Engineer: The binder covers a patch of strands and flanking loops on a helix-turn-helix DNA binding domain protein.

The target sequence is: MLGAGQGPSFANMSDSIGYVYVQVADKVEADIRAGRLPVGSRLPNERDMGSQYGVAHGTARRAVQELRDRGLVVTLPNKGTFVVEPPKA

The starting minibinder, 93 residues long, is: MSPKEREDRETDRLAELLLAGIHSLFLQVRDLAEAGEDPREPLEALLRLMNGIEEAFVEAGDEKHLKKFRKTKARYLRMIDEVLRANGLSRNQ

Structure prediction before any mutation:
């Protein structure tokens, strides 16, 4: 139960049905395509991404995997994840 | 195969993907410069990507891939400079 204070509604959060990692990936893709995350940038590590997007570390990890599958980023093992030129729509 | 050897082979494979991205950005710089258009956006992306990859290898202490990548970076910088100069431009304008 929510308190009487000011805060986001749990109803809005519960409407995030299914794959939260897909929603995170969609947000990041939008940022890449808009240039807010420029090509050549490094993503934060997965723990910091989790904090940034308000999701568990494992969810952030799956979101990054989704971005790799879309061809939007490349991860060098233990060295970081890089934004690459998005494929044309 | 040891965990280190597996990581090195995966690094090689993934570095090839990054090199393809570098090459694609270089072609965009070349095409824009030859058309008399402003190549600044893909040029900045290209330099940012190459510098970020180099920095990542430095931070990881991966001397093997760092040495290899620095040779590639130097080659692309020369190709960029040649294309820009041929079209009346430079990286620092």
């Amino acid at each position: 139960m929510l308190g009487a204070g000011q805060g986001p509604s749990f109803a809005n959060m519960s409407d995030s049905i299914g794959y939260v990692y897909v929603q995170v990936a969609d947000k990041v893709e939008a940022d890449i395509r808009a240039g807010r995350l420029p090509v050549g940038s490094r993503l934060p590590n997965e723990r910091d991404m989790g904090s940034q997007y308000g999701v568990a570390h494992g969810t952030a990890r799956r979101a990054v995997q989704e971005l790799r599958d879309r061809g939007l980023v490349v991860t060098l093992p233990n060295k970081g994840t890089f934004v690459v030129e998005p494929p044309k729509a | 195969m040891s965990p280190k050897e597996r990581e090195d082979r995966e690094t090689d494979r993934l570095a090839e993907l990054l090199l393809a991205g570098i090459h694609s950005l270089f072609l965009q710089v070349r095409d824009l410069a030859e058309a008399g258009e402003d190549p600044r956006e893909p040029l900045e992306a290209l330099l940012r990507l190459m510098n970020g990859i180099e920095e990542a290898f430095v931070e990881a202490g991966d001397e093997k891939h760092l040495k290899k990548f620095r040779k590639t970076k130097a080659r692309y910088l020369r190709m960029i400079d040649e294309v820009l100069r041929a079209n009346g431009l430079s990286r620092n304008q």

What holds them together?

Analyst: Every structure and binding outcome here is computed, not measured. Binder helices 1 and 2 lay Leu14, Leu18, Leu49, Ile53 and Phe57 over the target's hydrophobic strand residues Val74, Leu76 and Phe82. Around these, target Arg42 and Lys79 form salt bridges with the binder, while Asn78 and Glu85 form hydrogen bonds. Each trial is compared with the parent sequence, meaning the best design so far.

Engineer: True or false: with Leu18Phe, Ser24Gln and Glu59Asp together, predicted binding is less tight.

Analyst: True, far less tight. In the parent sequence, Leu18 rests on target Val74, Leu76 and Phe82, Ser24 hydrogen-bonds to target Glu85, and Glu59 pairs with target Arg42. The variant cannot be placed reliably. A ring at 18 may crowd the patch, but no single swap can be blamed.

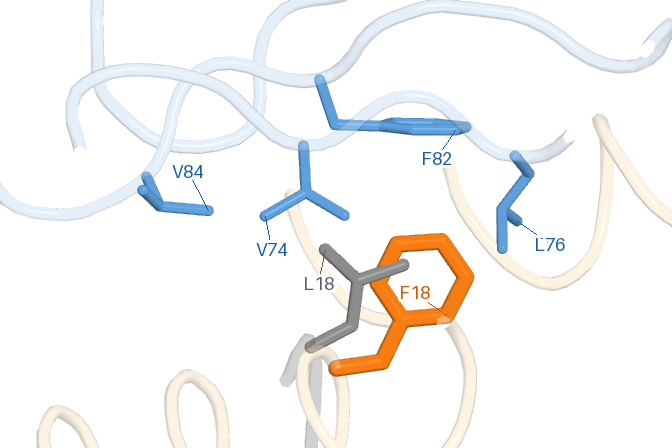
Leu18Phe overlaid on the parent's pose, with the old side chain gray, the new one orange, and target Val74, Leu76, Phe82 and Val84 blue. In every panel, a dashed line is a polar contact in that particular model; the text follows the consensus of the predictions, so the two can differ.

Engineer: How does Phe57Leu, in helix 2, alter recognition of the target?

Analyst: Predicted recognition worsens sharply. Phenylalanine touches target Leu76 and Lys79, whereas leucine keeps only Lys79. Binder Glu7 also loses its hydrogen bond to target Asn78, and binder Leu14 and Ala56 part from target Val74 and Phe82, respectively. The ring's reach probably helps seat both helices.

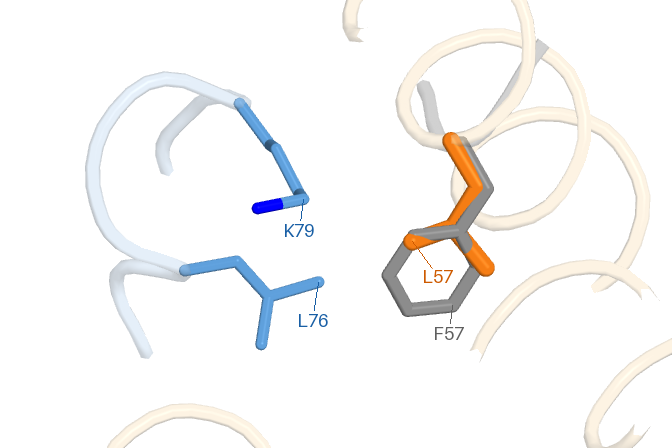
Phe57Leu beside target Leu76 and Lys79.

Engineer: Is the Arg9Ala variant predicted to bind more strongly?

Analyst: No, it appears comparable. Neither side chain makes a lasting target contact from this spot on helix 1, so the charge seems dispensable. The parent sequence stays.

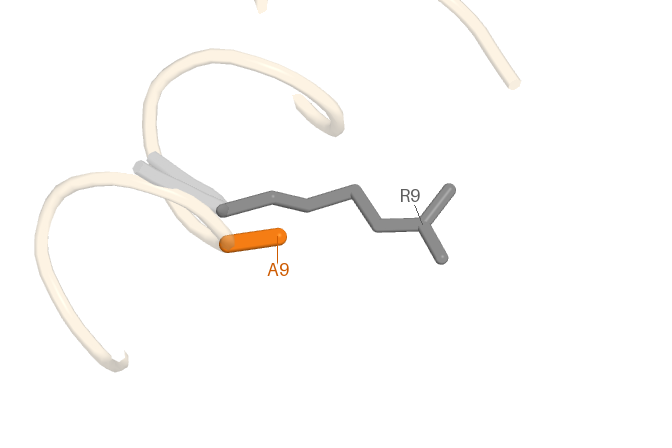
Arg9Ala, with no target residue close enough to draw.

Engineer: Is modelled binding diminished with Leu17Val, Gly21Ala and Glu41Val?

Analyst: No, it is enhanced, and all three carry forward. On helix 1, Val17 settles against target Val74, which leucine only grazes, and Ala21 gives a methyl group to target Val84, where glycine has no steady contact. Position 41 stays unengaged. The added hydrophobic packing may outweigh two lost contacts, binder Ser24 with target Glu85 and binder Ala56 with target Phe82, though no swap is isolated.

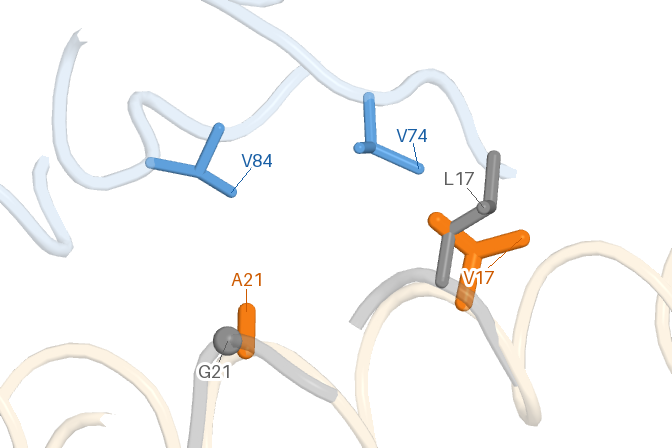
Leu17Val and Gly21Ala beside target Val74 and Val84.

Engineer: True or false: Leu14Tyr is expected to loosen binding.

Analyst: False; predicted binding tightens, and this becomes the parent sequence. Both helix 1 side chains lie against target Val74 and Pro77, and binder Glu10 loses its contact with that proline. The contacts don't explain the gain.

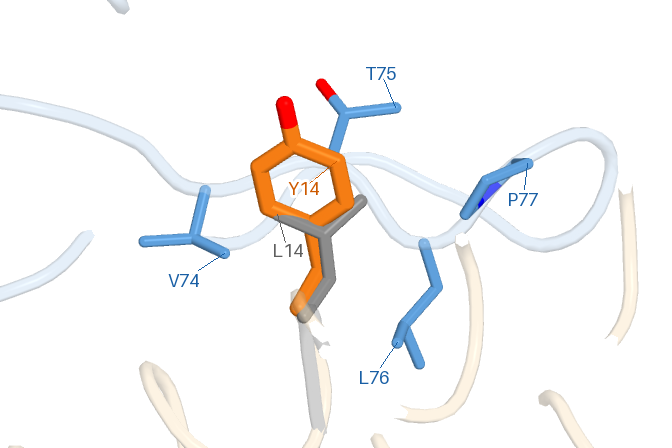
Leu14Tyr with target Val74, Thr75, Leu76 and Pro77.

Engineer: What does Thr11Arg do to recognition?

Analyst: It is predicted to become far worse. Threonine on helix 1 just brushes target Leu76, Pro77 and Lys79; with arginine, no dependable binding mode emerges. A long cation may be cramped there and repelled by that lysine.

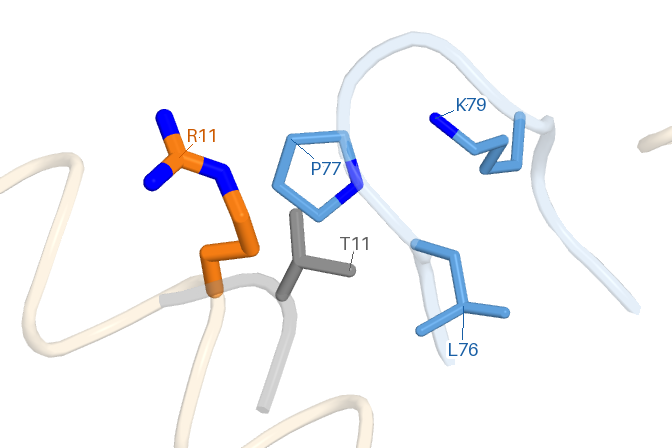
Thr11Arg near target Leu76, Pro77 and Lys79.

Engineer: Are Gln28Lys, Ile53Phe and Glu55Tyr together predicted to strengthen binding?

Analyst: No, it appears much weaker. Beforehand, Gln28 hydrogen-bonds to target Glu85, Ile53 leans on target Phe82, and Glu55 skims target Arg42. Afterwards, the binder's placement is uncertain. Crowding at 53 is plausible, but this trial cannot separate the three swaps.

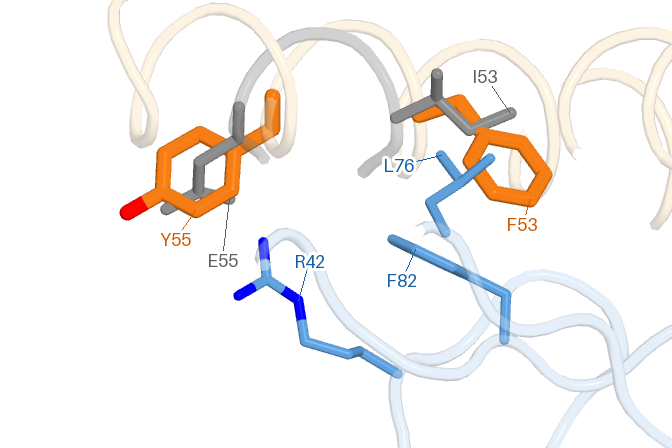
Ile53Phe and Glu55Tyr with target Arg42, Leu76 and Phe82.

Engineer: Do Val17Phe, Ala21Phe and Glu59Asp diminish computed binding?

Analyst: Yes, greatly. Yet each position keeps its target partner: Val74, Val84 and the salt-bridged Arg42, respectively. The contacts leave the loss unexplained, although two rings replacing small side chains could hold helix 1 less snugly against the target.

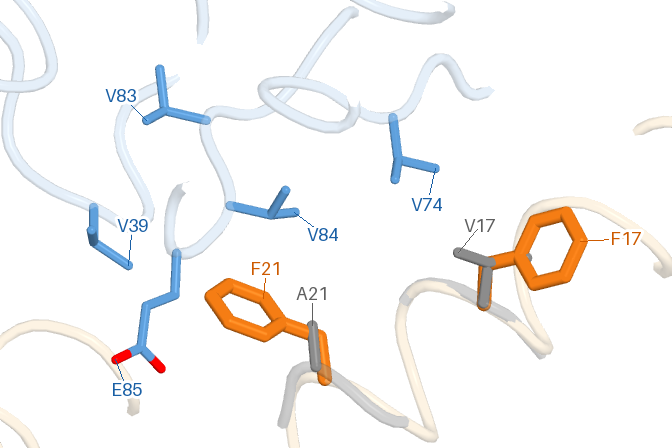
Val17Phe and Ala21Phe with target Val39, Val74, Val83, Val84 and Glu85.

Engineer: True or false: the Thr72Ile variant is predicted to bind less tightly.

Analyst: False; predicted binding is roughly equal. This position is on helix 3, where neither threonine nor the more hydrophobic isoleucine steadily engages the target. The swap is not kept.

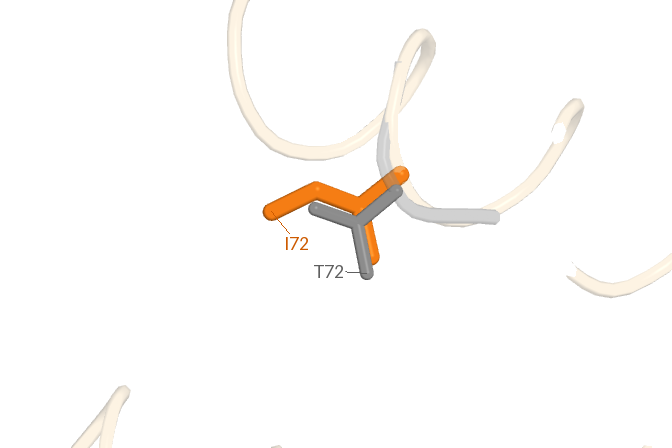
Thr72Ile, with no target residue near enough to show.

Engineer: How does Ala15Ile affect recognition?

Analyst: Modelled recognition is essentially unchanged, so alanine stays. Both side chains only graze target Leu76 from helix 1, and the extra carbons apparently find no useful packing.

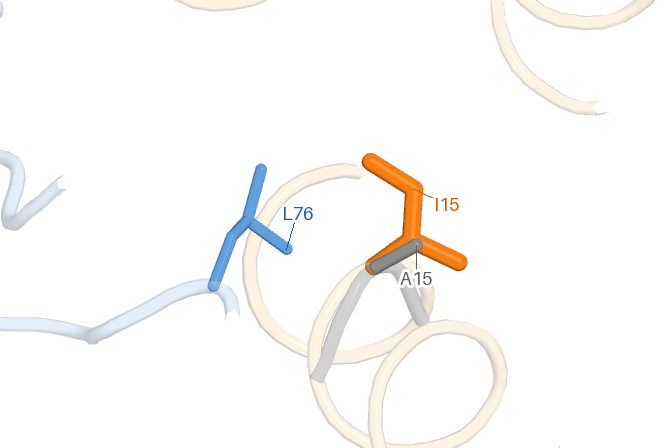
Ala15Ile near target Leu76.

Engineer: Should we expect stronger binding from Ala56Ile?

Analyst: No, the prediction is far weaker binding. Alanine on helix 2 tucks against target Lys79, while the isoleucine variant has no trustworthy fit. A branched side chain probably needs more room than this close approach allows.

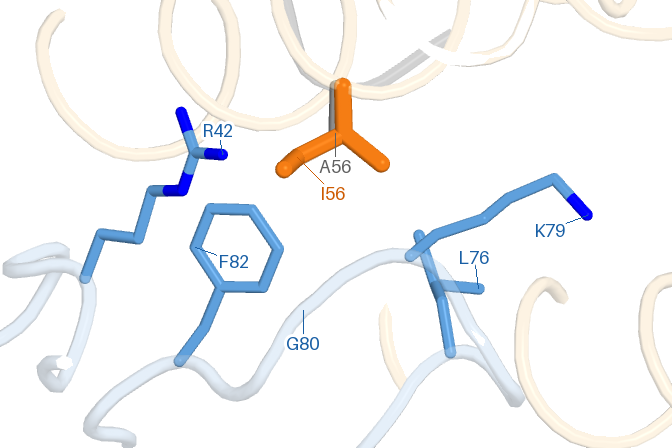
Ala56Ile among target Arg42, Leu76, Lys79, Gly80 and Phe82.

Engineer: Is predicted binding diminished by Ala21Leu?

Analyst: Yes, severely. Leucine still meets target Val84, but binder Tyr14 loses target Val74. That suggests bulk at 21 shifts helix 1, which would also fit the trial containing Ala21Phe.

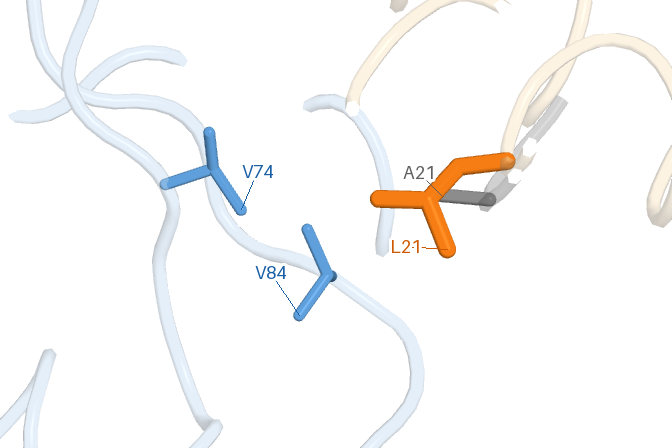
Ala21Leu beside target Val74 and Val84.

Engineer: True or false: Gln28His loosens modelled binding.

Analyst: True, it is predicted to bind less tightly. Histidine preserves the hydrogen bond to target Glu85, but further along helix 1, binder Tyr14 parts from target Val74. Perhaps the rigid ring makes that bond in a less favorable geometry than flexible glutamine does.

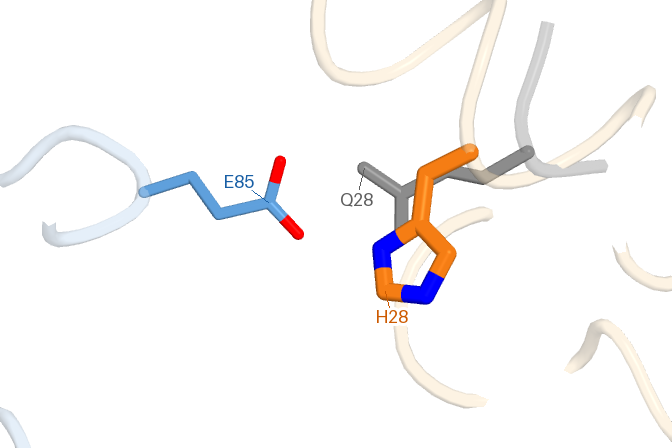
Gln28His beside target Glu85.

Engineer: How does recognition respond to Leu49Lys?

Analyst: It worsens greatly in the prediction. Leucine on helix 2 covers target Gly40 and Phe82, and the lysine variant finds no convincing position. Burying a charge against that nonpolar surface is probably costly, because it must give up its surrounding water.

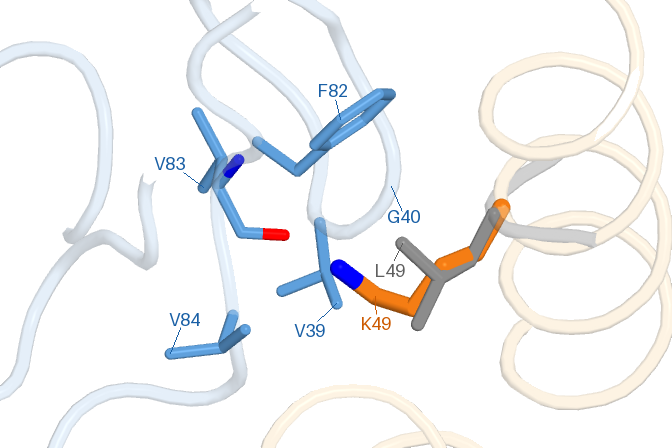
Leu49Lys overlaid on the parent's pose, with target Val39, Gly40, Phe82, Val83 and Val84.

Engineer: Is the Tyr14Gln variant predicted to bind more strongly?

Analyst: Yes, it appears to, and Gln14 enters the parent sequence. It keeps target Val74 and trades target Pro77 for Thr75, while binder Glu10 regains that proline. As tyrosine beats leucine and glutamine beats tyrosine, this site may favor a side chain that packs with its carbons and ends in a polar group.

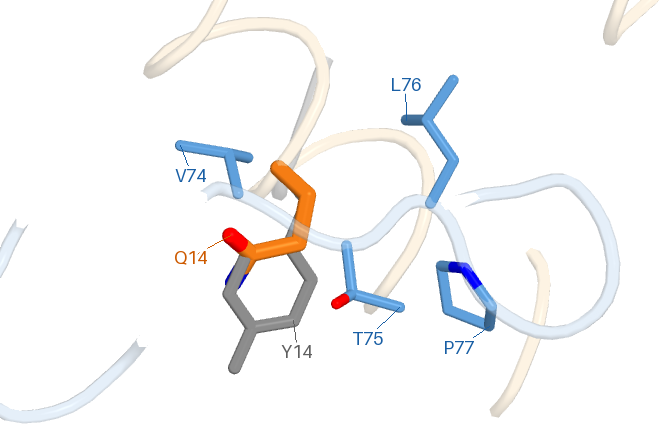
Tyr14Gln with target Val74, Thr75, Leu76 and Pro77.

Engineer: Does Ile53Tyr diminish expected binding?

Analyst: Yes, by a wide margin. Isoleucine on helix 2 sits against target Phe82; with tyrosine, the arrangement of the complex becomes uncertain. An aromatic ring seems too large here, consistent with the trial containing Ile53Phe.

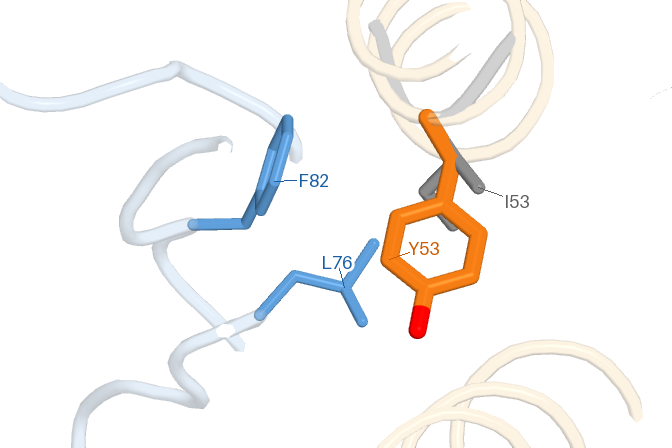
Ile53Tyr beside target Leu76 and Phe82.

Engineer: True or false: Ala56Asp gives looser predicted binding.

Analyst: True, much looser. Alanine's neighbor, target Lys79, might look like a partner for aspartate, but the variant has no reliable placement. Taken with Ala56Ile, this suggests a space too small for either replacement, charged or hydrophobic.

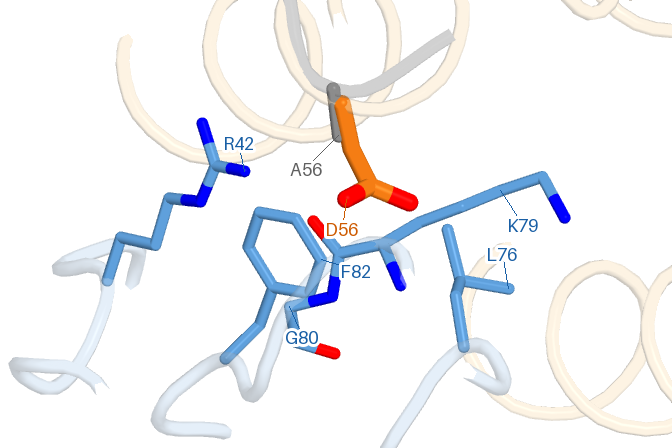
Ala56Asp overlaid on the parent's pose, with target Arg42, Leu76, Lys79, Gly80 and Phe82.

Engineer: How does Phe57Tyr change recognition?

Analyst: Predicted recognition is about the same, and phenylalanine stays. Tyrosine retains both target Leu76 and Lys79, which leucine at this position does not. The ring seems to be what matters, with the hydroxyl merely tolerated.

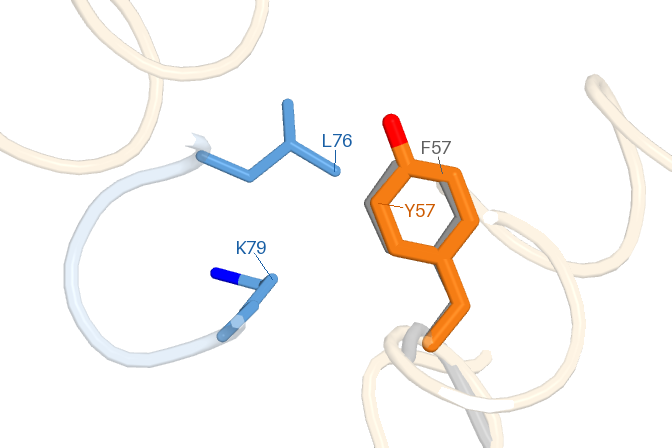
Phe57Tyr beside target Leu76 and Lys79.

Engineer: Is Glu55Met predicted to strengthen binding?

Analyst: No, it appears comparable and is not adopted. Either side chain only brushes target Arg42 from helix 2, so the negative charge probably contributes little. Binder Ala56 regains target Phe82 without evident benefit.

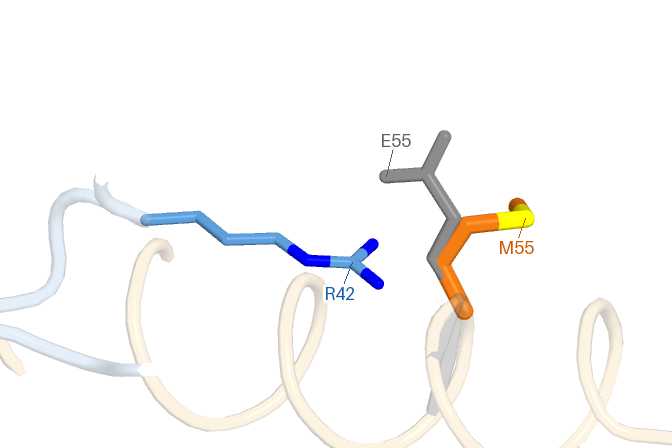
Glu55Met near target Arg42.

Engineer: Which design is best overall?

Analyst: The one carrying Leu14Gln, Leu17Val, Gly21Ala and Glu41Val relative to the start. It is predicted to bind far better than the starting design, through a confidently modelled interface.

Its sequence is: MSPKEREDRETDRQAEVLLAAIHSLFLQVRDLAEAGEDPRVPLEALLRLMNGIEEAFVEAGDEKHLKKFRKTKARYLRMIDEVLRANGLSRNQ

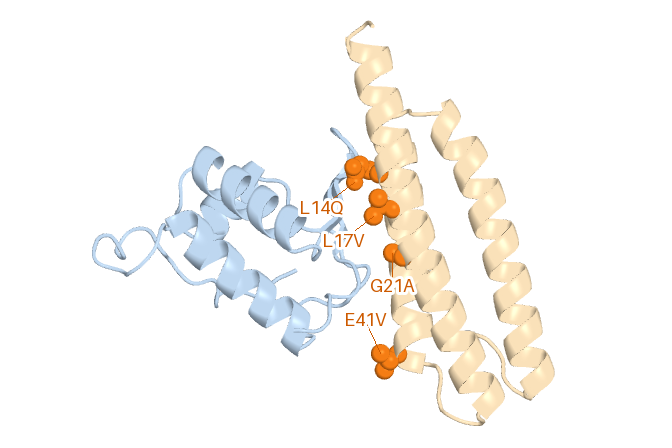
The final complex, with the target pale blue, the binder pale orange, and side chains that differ from the start as orange spheres.

Engineer: So what does this target want from a binder?

Analyst: The predictions favor a closely fitted hydrophobic cover for target Val74, Leu76 and Phe82. On the binder, that means aliphatic Leu49 and Ile53 and an aromatic ring at 57, with Leu18 central but never changed alone. They favor alanine at 21 and 56, and glutamine over tyrosine or leucine at 14. Val17 adds packing, though its individual worth is unresolved.

Around that core, the favored design keeps Gln28 bonded to target Glu85, Arg48 to the backbone of target Val39, Glu59 to target Arg42, and Glu7 and Asp62 to target Lys79. Of these, only Gln28 is tested singly. The swaps at binder positions 9, 15, 55 and 72 make little difference. The predictions argue against larger side chains at 21 or 56, a ring at 53, leucine at 57, histidine at 28, arginine at 11 and lysine at 49.